# Designing an antibody against a histidine kinase surface

This site on a histidine kinase from Mizugakiibacter sediminis poses a mixed chemical problem. Nonpolar side chains on its strands lie beside exposed backbone groups and charged residues, so a binder must cover greasy surface while replacing the hydrogen bonds that polar groups make with water.

Target sequence: MRVGELCNREVVFVRSDETARAAAEVMREFHVGDVVVVVERNGRNMPAGVVTDRDLAIEVVAKGVDPDAITAGDMITQRVVCAELEESYADVLDRMRRAGVRRMPVVDVHGALVGILALDDVLRFVSQQLAEIAQLITVQPQREAMVRA

Starting antibody Fv: VH: QVQLQESGPGLVKPSETLSLTCTVSGGSIRLKFWSWIRQPPGKGLEWIGYILNPVTVIYNPSLKSRVTISVDTAKNQFSLNLNSVTAADTAVYYCARLLDTRKKSSRNDEDQDVWGQGTPVTVSS VL: DIVMTQSPLSLPVTPGEPASMSCRSSQSLVDDKGNNYLDWYLQKPGQSPQLLIYLASKRASGVSDRFSGSGSGTNFTLKISRVEAEDVGVYYCMQDHDSPYTFGPGTKVDIK

This is the structural model for those sequences.
Amino acid sequence: MRVGELCNREVVFVRSDETARAAAEVMREFHVGDVVVVVERNGRNMPAGVVTDRDLAIEVVAKGVDPDAITAGDMITQRVVCAELEESYADVLDRMRRAGVRRMPVVDVHGALVGILALDDVLRFVSQQLAEIAQLITVQPQREAMVRA
Amino acid sequence: QVQLQESGPGLVKPSETLSLTCTVSGGSIRLKFWSWIRQPPGKGLEWIGYILNPVTVIYNPSLKSRVTISVDTAKNQFSLNLNSVTAADTAVYYCARLLDTRKKSSRNDEDQDVWGQGTPVTVSS
Amino acid sequence: DIVMTQSPLSLPVTPGEPASMSCRSSQSLVDDKGNNYLDWYLQKPGQSPQLLIYLASKRASGVSDRFSGSGSGTNFTLKISRVEAEDVGVYYCMQDHDSPYTFGPGTKVDIK
Repeated sequence: MRVGELCNREVVFVRSDETARAAAEVMREFHVGDVVVVVERNGRNMPAGVVTDRDLAIEVVAKGVDPDAITAGDMITQRVVCAELEESYADVLDRMRRAGVRRMPVVDVHGALVGILALDDVLRFVSQQLAEIAQLITVQPQREAMVRA
Repeated sequence: QVQLQESGPGLVKPSETLSLTCTVSGGSIRLKFWSWIRQPPGKGLEWIGYILNPVTVIYNPSLKSRVTISVDTAKNQFSLNLNSVTAADTAVYYCARLLDTRKKSSRNDEDQDVWGQGTPVTVSS
Repeated sequence: DIVMTQSPLSLPVTPGEPASMSCRSSQSLVDDKGNNYLDWYLQKPGQSPQLLIYLASKRASGVSDRFSGSGSGTNFTLKISRVEAEDVGVYYCMQDHDSPYTFGPGTKVDIK
């Protein structure tokens, strides 16, 4: 199963020049704890980093900074971990574990942001596989009982 | 304003690695796309690739197997490594920040197309 | 890769007269908003390239209004209304619509 088949193509992001307040408002509106920060390159949104609600607490609230005076770009370290559309979900899970993240931006061959893969998406896929296996276990005893009766 | 300066050895032996550094002054390297372009003697320009950050880096497919572009934000520098060079890699190498915005300037903060002077590199035994 | 071609490759000019050169791309350079990702550069002898025109028709900051760009899709033109001695050099078109970014072979402009 490839990342492109599992990922959510509706991506929550902010531009690097948007304010910390705007990032917080996006987090609230979409019920997410982080947003991807992008820089546009010729109509493509290129991932520059991620801002988390923890980053807002530390960089805005703790420092007493006006949330309209600091941008999403100011808060990131430009360290971002991305998955590619053609990667296996297993390779991405390994990188999520090592990076300590539950969500990973998904990029195309141009490096442009095209989706987001959350642990929930993978869990949903695995749960569906387990349910299908469980259905096979249930069907086999029922078929045997019917044949022997 | 923003200025770029290439540095590195001008002579590289065949099969070795060409390494160049571009130093950015007058502005921050953060959140911008930084390119390497080369020009063989008497010939046209070839785009090598660009970098925004270590994950967002794009290479010319013709060079992808041999090239690495990296950024060091602490030093405000970005670099080019080209492995296994041959005489065909002899060129003037430019670092650049290519203009990519359709927006006009606002608040007197202007993104401009900026090129280094270029550094000649010869690959010779 | 998007292949860029330029015509003519050599353009002898007389100061005070107009000059025109063309650039053609193997694929359309227009996006869904109508922007044409075609730039024109001038490389004067012994210098780095300098941007003249971006988005097919917009002059870069500090560029004389003697330079104008036009065209759309796959065919583009750079015009100099009155050539001056400092206009000598090689003019490159470049596309940054799609990676890899590619340059044309150049039009060498020289005084007759």

Residues are numbered sequentially along each chain, not by an antibody scheme. All structures and binding outcomes here are computed, not measured. Each variant is built on, and compared with, the best design so far, called the template.

## 1. Heavy-chain R30P and D100W

Heavy-chain Arg30 hydrogen-bonds to the backbone of target Gly73 and Ile76 and rests against Gln78. Heavy-chain Asp100 only grazes target Glu40, Arg41 and Asn42.

The pair is predicted to diminish binding sharply, and no reliable bound structure emerges. Proline cannot supply arginine's hydrogen bonds, and tryptophan may be too bulky, but either could be responsible.

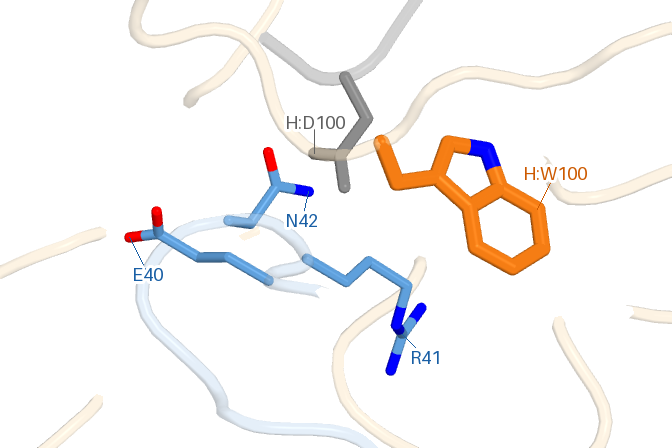
Heavy-chain D100W is shown with the old side chain gray, the new one orange, and target Glu40, Arg41 and Asn42 blue. Here and below, any dashes link polar atoms that lie close in one sampled model; the text counts only contacts that most of the models share.

## 2. Heavy-chain L31D and D100N

Heavy-chain Leu31 lies against target Ser16, Val39 and Gly73, and its backbone bonds to Gln78. The second change removes the charge from the lightly engaged heavy-chain Asp100.

This variant is expected to hurt badly, and its position on the target is uncertain. A plausible cause is the cost of stripping water from a carboxylate placed where leucine packs.

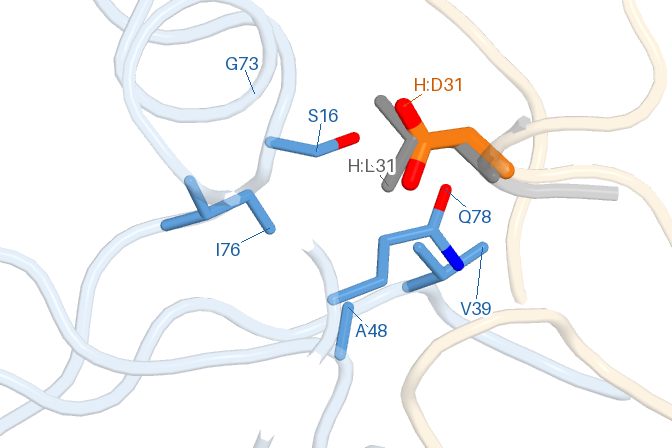
Heavy-chain L31D is overlaid on the template's pose near target Ser16, Val39, Gly73 and Gln78.

## 3. Heavy-chain V55F and I58N

Heavy-chain Val55 contacts target Val80 and Cys82, while heavy-chain Ile58 leans on target His110.

Predicted binding diminishes. The phenylalanine lies against target Gln78 and Arg79 instead, and the asparagine finds no lasting partner. Heavy-chain Arg30 and Asn53 also lose bonds to the target backbone, suggesting that the larger ring shifts the surrounding loops.

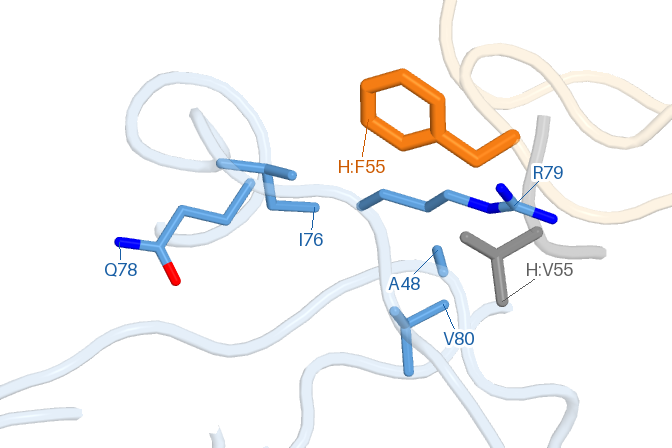
Heavy-chain V55F appears near target Gln78, Arg79 and Val80, with the template overlaid on the new pose.

## 4. Heavy-chain L52S and D100H

Heavy-chain Leu52 nestles against target Val39, Met46 and Ala48, with a backbone hydrogen bond to Gln78. Heavy-chain Asp100 has only glancing contacts.

A large loss of binding is predicted, with no dependable pose. Serine is probably too small and polar to cover this hydrophobic patch, although the histidine may contribute.

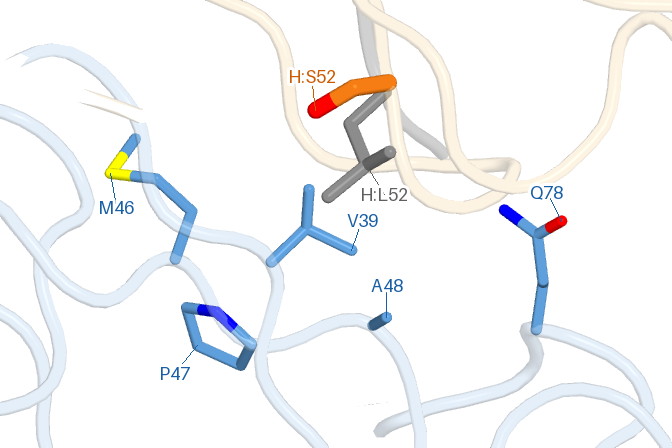
Heavy-chain L52S is superimposed on the template's pose beside target Val39, Met46 and Ala48.

## 5. Heavy-chain L31Y and light-chain Y37P

An aromatic ring replaces heavy-chain Leu31 beside target Ser16, Val39 and Gly73. Proline replaces light-chain Tyr37, which rests on target Asn42.

Together they are expected to hurt greatly, and the complex cannot be modelled with confidence. Tyrosine may crowd the leucine's site, while proline removes a contact and could distort its loop.

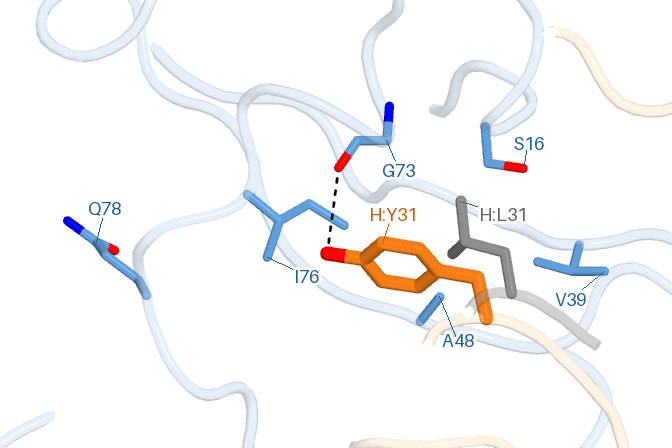
Heavy-chain L31Y is drawn with target Ser16, Val39, Gly73 and Ile76.

## 6. Heavy-chain L52I and light-chain S99G

Heavy-chain Leu52, on target Val39, Met46 and Ala48, becomes its isomer. Light-chain Ser99, which just brushes target His110, loses its side chain.

These modest changes are predicted to diminish binding severely, leaving no trustworthy pose. Isoleucine branches closer to the backbone, so shape may matter here as well as hydrophobicity. Alternatively, glycine may loosen the light-chain loop.

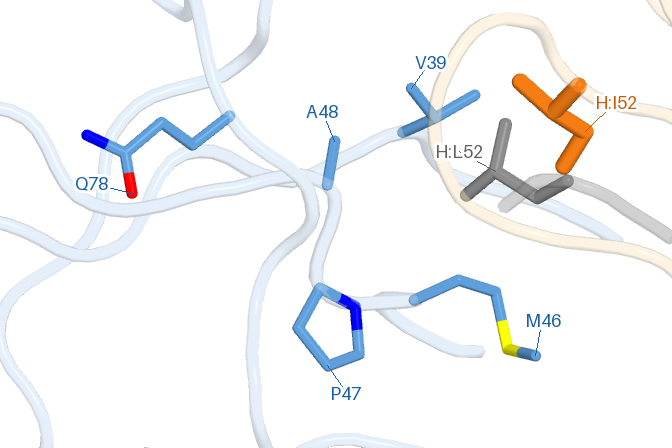
Heavy-chain L52I is shown beside target Val39, Met46 and Ala48.

## 7. Heavy-chain L52Y and T56V

Heavy-chain Leu52 and Thr56 both touch target Met46, and the threonine also hydrogen-bonds to the backbone of target Pro47.

Expected binding falls steeply, and the new contacts cannot be established. Valine lacks the hydroxyl for that bond, and tyrosine may not fit the leucine's space.

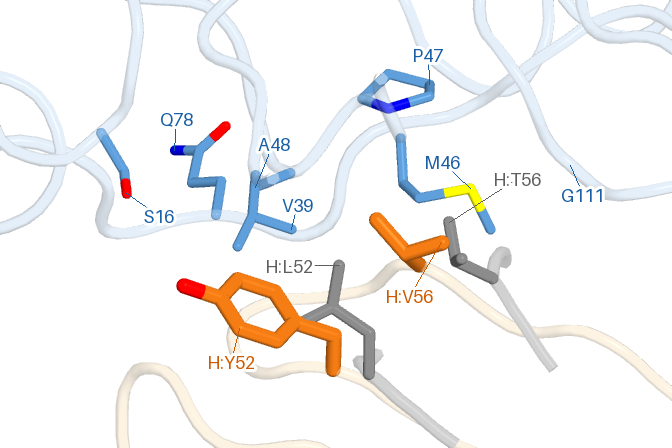
Heavy-chain L52Y and T56V appear with target Val39, Met46, Pro47 and Ala48.

## 8. Heavy-chain P54D and light-chain S99T

Heavy-chain Pro54 scarcely reaches target Gln78, and light-chain Ser99 is similarly marginal at target His110.

The pair is predicted to boost binding and becomes the template. The aspartate forms a salt bridge with target Arg79, while the threonine remains marginal. Heavy-chain Asn53 moves its hydrogen bond from the backbone of target Pro47 to that of Ala48, and heavy-chain Val55 gains contact with target Pro47.

The new charge pair plausibly helps outweigh two losses: the bridge from heavy-chain Arg102 to target Glu40, and the packing of heavy-chain Ile58 against target His110. Neither change is tested alone, however.

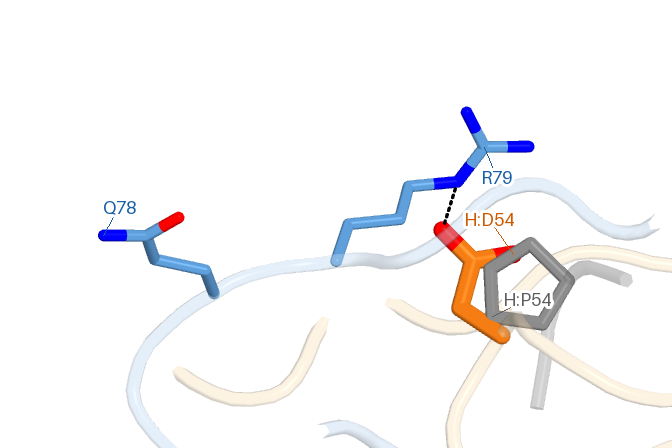
Heavy-chain P54D is drawn with target Gln78 and Arg79.

## 9. Heavy-chain L52T and light-chain Y37E

In this template, heavy-chain Leu52 still covers target Val39, Met46 and Ala48, and light-chain Tyr37 still meets target Asn42.

The variant is expected to hurt severely and yields no convincing pose. Threonine offers less nonpolar surface and glutamate replaces a ring with a charge, so packing may suffer at both sites.

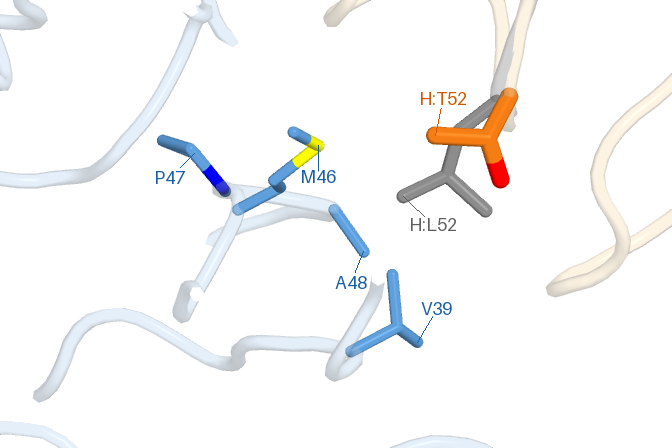
Heavy-chain L52T is shown near target Val39, Met46, Pro47 and Ala48.

## 10. Heavy-chain L98F and light-chain D96N

Both original residues hydrogen-bond through their backbones, heavy-chain Leu98 to target Arg41 and light-chain Asp96 to target Asn42.

Predicted binding is essentially unchanged, so the template stays. The asparagine keeps its bond, while the phenylalanine only skims target Arg41, and heavy-chain Arg102 leaves target Asn42. Neither original side chain seems essential in this setting, though opposing effects could cancel.

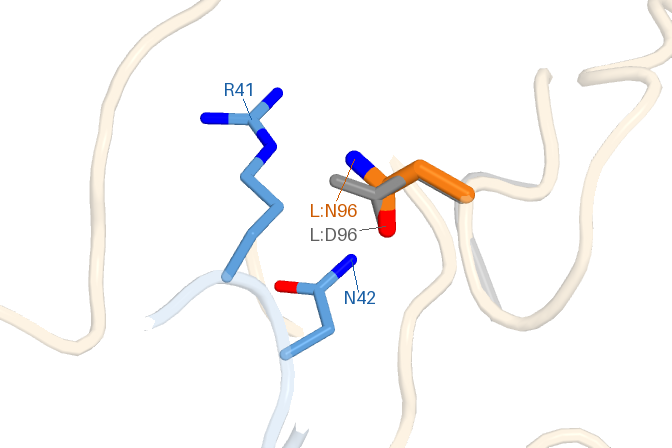
Light-chain D96N appears beside target Arg41 and Asn42.

## 11. Heavy-chain V55A and L99I

Heavy-chain Val55 now spans target Pro47, Ala48 and Val80, whereas heavy-chain Leu99 hardly touches target Arg41.

These changes are expected to hurt. Alanine retains only the contact with target Ala48. That lost packing probably outweighs the gains, which include hydrogen bonds from the isoleucine's backbone to target Arg41 and from heavy-chain Thr101 to target Asn42.

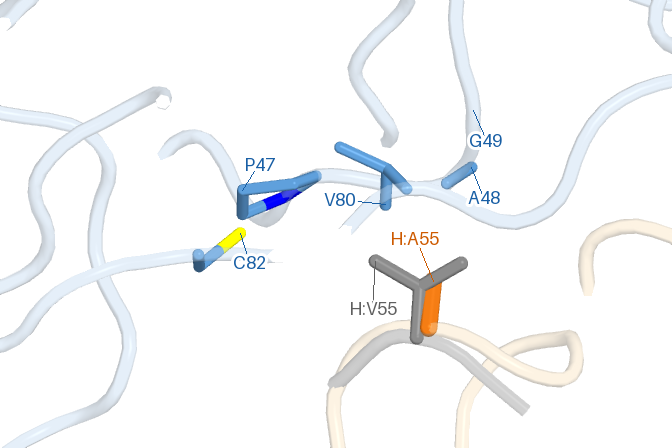
Heavy-chain V55A is drawn with target Pro47, Ala48 and Val80.

## 12. Heavy-chain I58G and light-chain Y101S

Heavy-chain Ile58 sits at the fringe of target His110 and Gly111, and light-chain Tyr101 hydrogen-bonds to target Arg41.

The prediction is diminished binding. Neither small replacement holds a target contact. Target Arg41 gains a salt bridge with light-chain Asp96 but loses its bond to the backbone of heavy-chain Leu98. Serine is presumably too short to put its hydroxyl where tyrosine does.

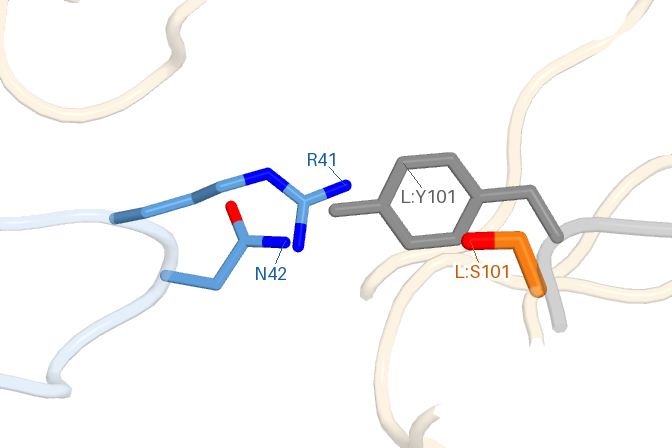
Light-chain Y101S is shown with target Arg41 and Asn42.

## 13. Heavy-chain Y50N and K103S

Heavy-chain Tyr50 grazes target Arg41 and Met46, and heavy-chain Lys103 has no persistent target contact.

This combination is expected to help, and both changes enter the template. The new residues' own contacts do not explain why: asparagine only brushes target Arg41, and serine has no steady partner. Nearby, heavy-chain Ile58 gains packing against target Met46 and His110, as does heavy-chain Thr56 against target Gly111. Removing the ring may let these neighbours settle closer.

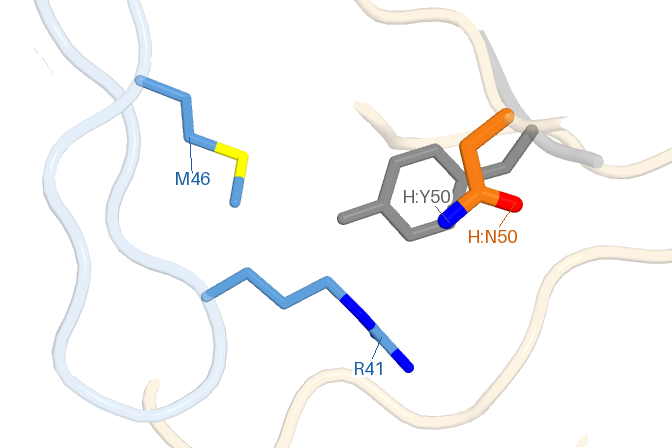
Heavy-chain Y50N appears near target Arg41 and Met46.

## 14. Heavy-chain D100N and T101I

Heavy-chain Asp100 lightly touches target Glu40 and Arg41, as heavy-chain Thr101 does target Asn42.

A boost in binding is predicted, and the variant becomes the template. The asparagine bonds to the backbone of target Glu40 and lies against Arg41, while the isoleucine makes no stable contact. Heavy-chain Ser103 now also bonds to target Glu40, although heavy-chain Asp109 approaches the like-charged target Asp17.

Removing a negative charge near the glutamate may let the loop move in, but the isoleucine's share is unknown. D100N also occurs in variant 2, which makes L31D the likelier cause of that loss.

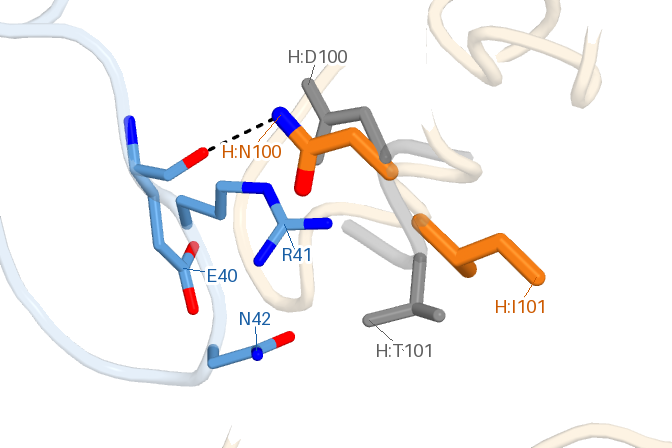
Heavy-chain D100N and T101I are drawn with target Glu40, Arg41 and Asn42.

## 15. Heavy-chain I58D and light-chain D96Q

Heavy-chain Ile58 now presses against target His110 and Gly111. Light-chain Asp96 forms a salt bridge with target Arg41 and hydrogen-bonds to Asn42.

Binding is predicted to diminish greatly. The new aspartate has no steady contact, and glutamine trades the bridge for a hydrogen bond while keeping the backbone bond to target Asn42. Since a neutral amide is tolerated in variant 10, the cause may be the lost isoleucine packing, glutamine's length, or a bridge that the earlier template lacks.

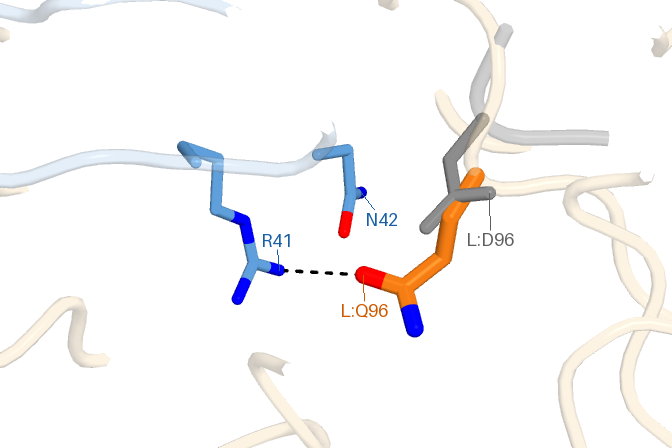
Light-chain D96Q is shown beside target Arg41 and Asn42.

## 16. Heavy-chain F33Y and light-chain Y101H

Heavy-chain Phe33 lies across target Val39, Arg41 and Met46. Light-chain Tyr101 both packs against and hydrogen-bonds to target Arg41.

The pair is expected to hurt. The new tyrosine keeps phenylalanine's contacts and adds a bond to the backbone of target Val39, but histidine scarcely reaches target Arg41. Poorer contact with that arginine is the likelier explanation, although burying a hydroxyl may also carry a cost.

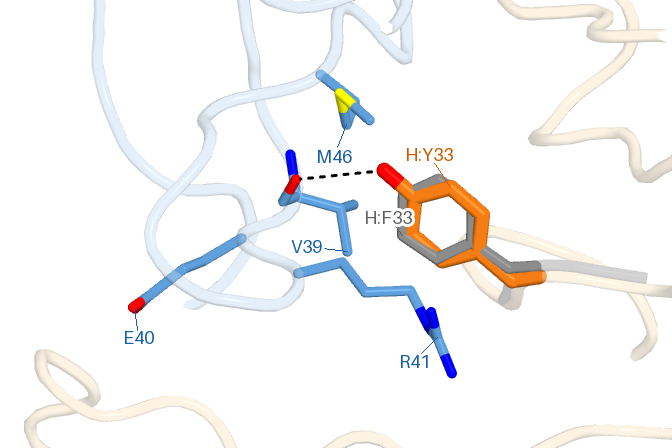
Heavy-chain F33Y appears with target Val39, Glu40, Arg41 and Met46.

## What this target wants

Variant 14 is the best design overall, with predicted binding far better than at the start and a confidently modelled interface. It carries heavy-chain Y50N, P54D, D100N, T101I and K103S, plus light-chain S99T.

Final sequence: VH: QVQLQESGPGLVKPSETLSLTCTVSGGSIRLKFWSWIRQPPGKGLEWIGNILNDVTVIYNPSLKSRVTISVDTAKNQFSLNLNSVTAADTAVYYCARLLNIRSKSSRNDEDQDVWGQGTPVTVSS VL: DIVMTQSPLSLPVTPGEPASMSCRSSQSLVDDKGNNYLDWYLQKPGQSPQLLIYLASKRASGVSDRFSGSGSGTNFTLKISRVEAEDVGVYYCMQDHDTPYTFGPGTKVDIK

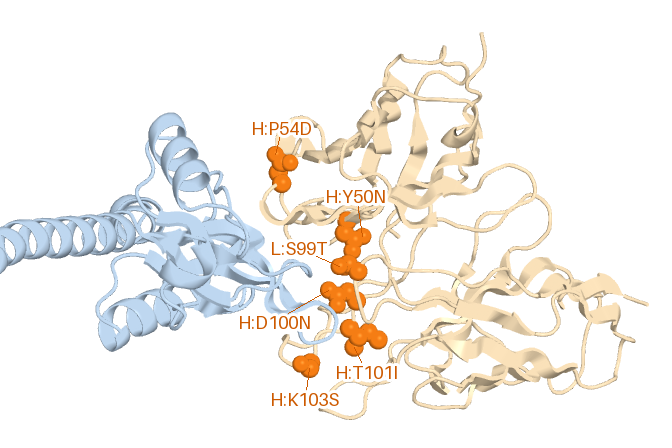
The final complex shows the target in pale blue and the antibody in pale orange, with side chains that differ from the start as orange spheres.

The predictions favor a closely fitted nonpolar centre, with heavy-chain Leu31, Phe33 and Leu52 over the patch around target Val39 and Met46. Beside it, they favor medium aliphatic side chains: heavy-chain Val55 near target Val80, and heavy-chain Ile58 near target His110.

Around that centre, they favor matched polar partners. Heavy-chain Arg30, Asn53, Thr56 and Asn100 bond to the target backbone, heavy-chain Asp54 pairs with target Arg79, and heavy-chain Ser103 bonds to target Glu40. Light-chain Asp96 and Tyr101 hold target Arg41, while light-chain Asp98 pairs with target Arg44.

Because the changes come in pairs, individual preferences remain inferences. Still, the predictions argue against replacing heavy-chain Leu31 or Leu52, resizing heavy-chain Val55, making heavy-chain Ile58 small or polar, and shortening light-chain Tyr101. They favor preserving the packed centre and placing compact polar side chains at lightly engaged positions around it.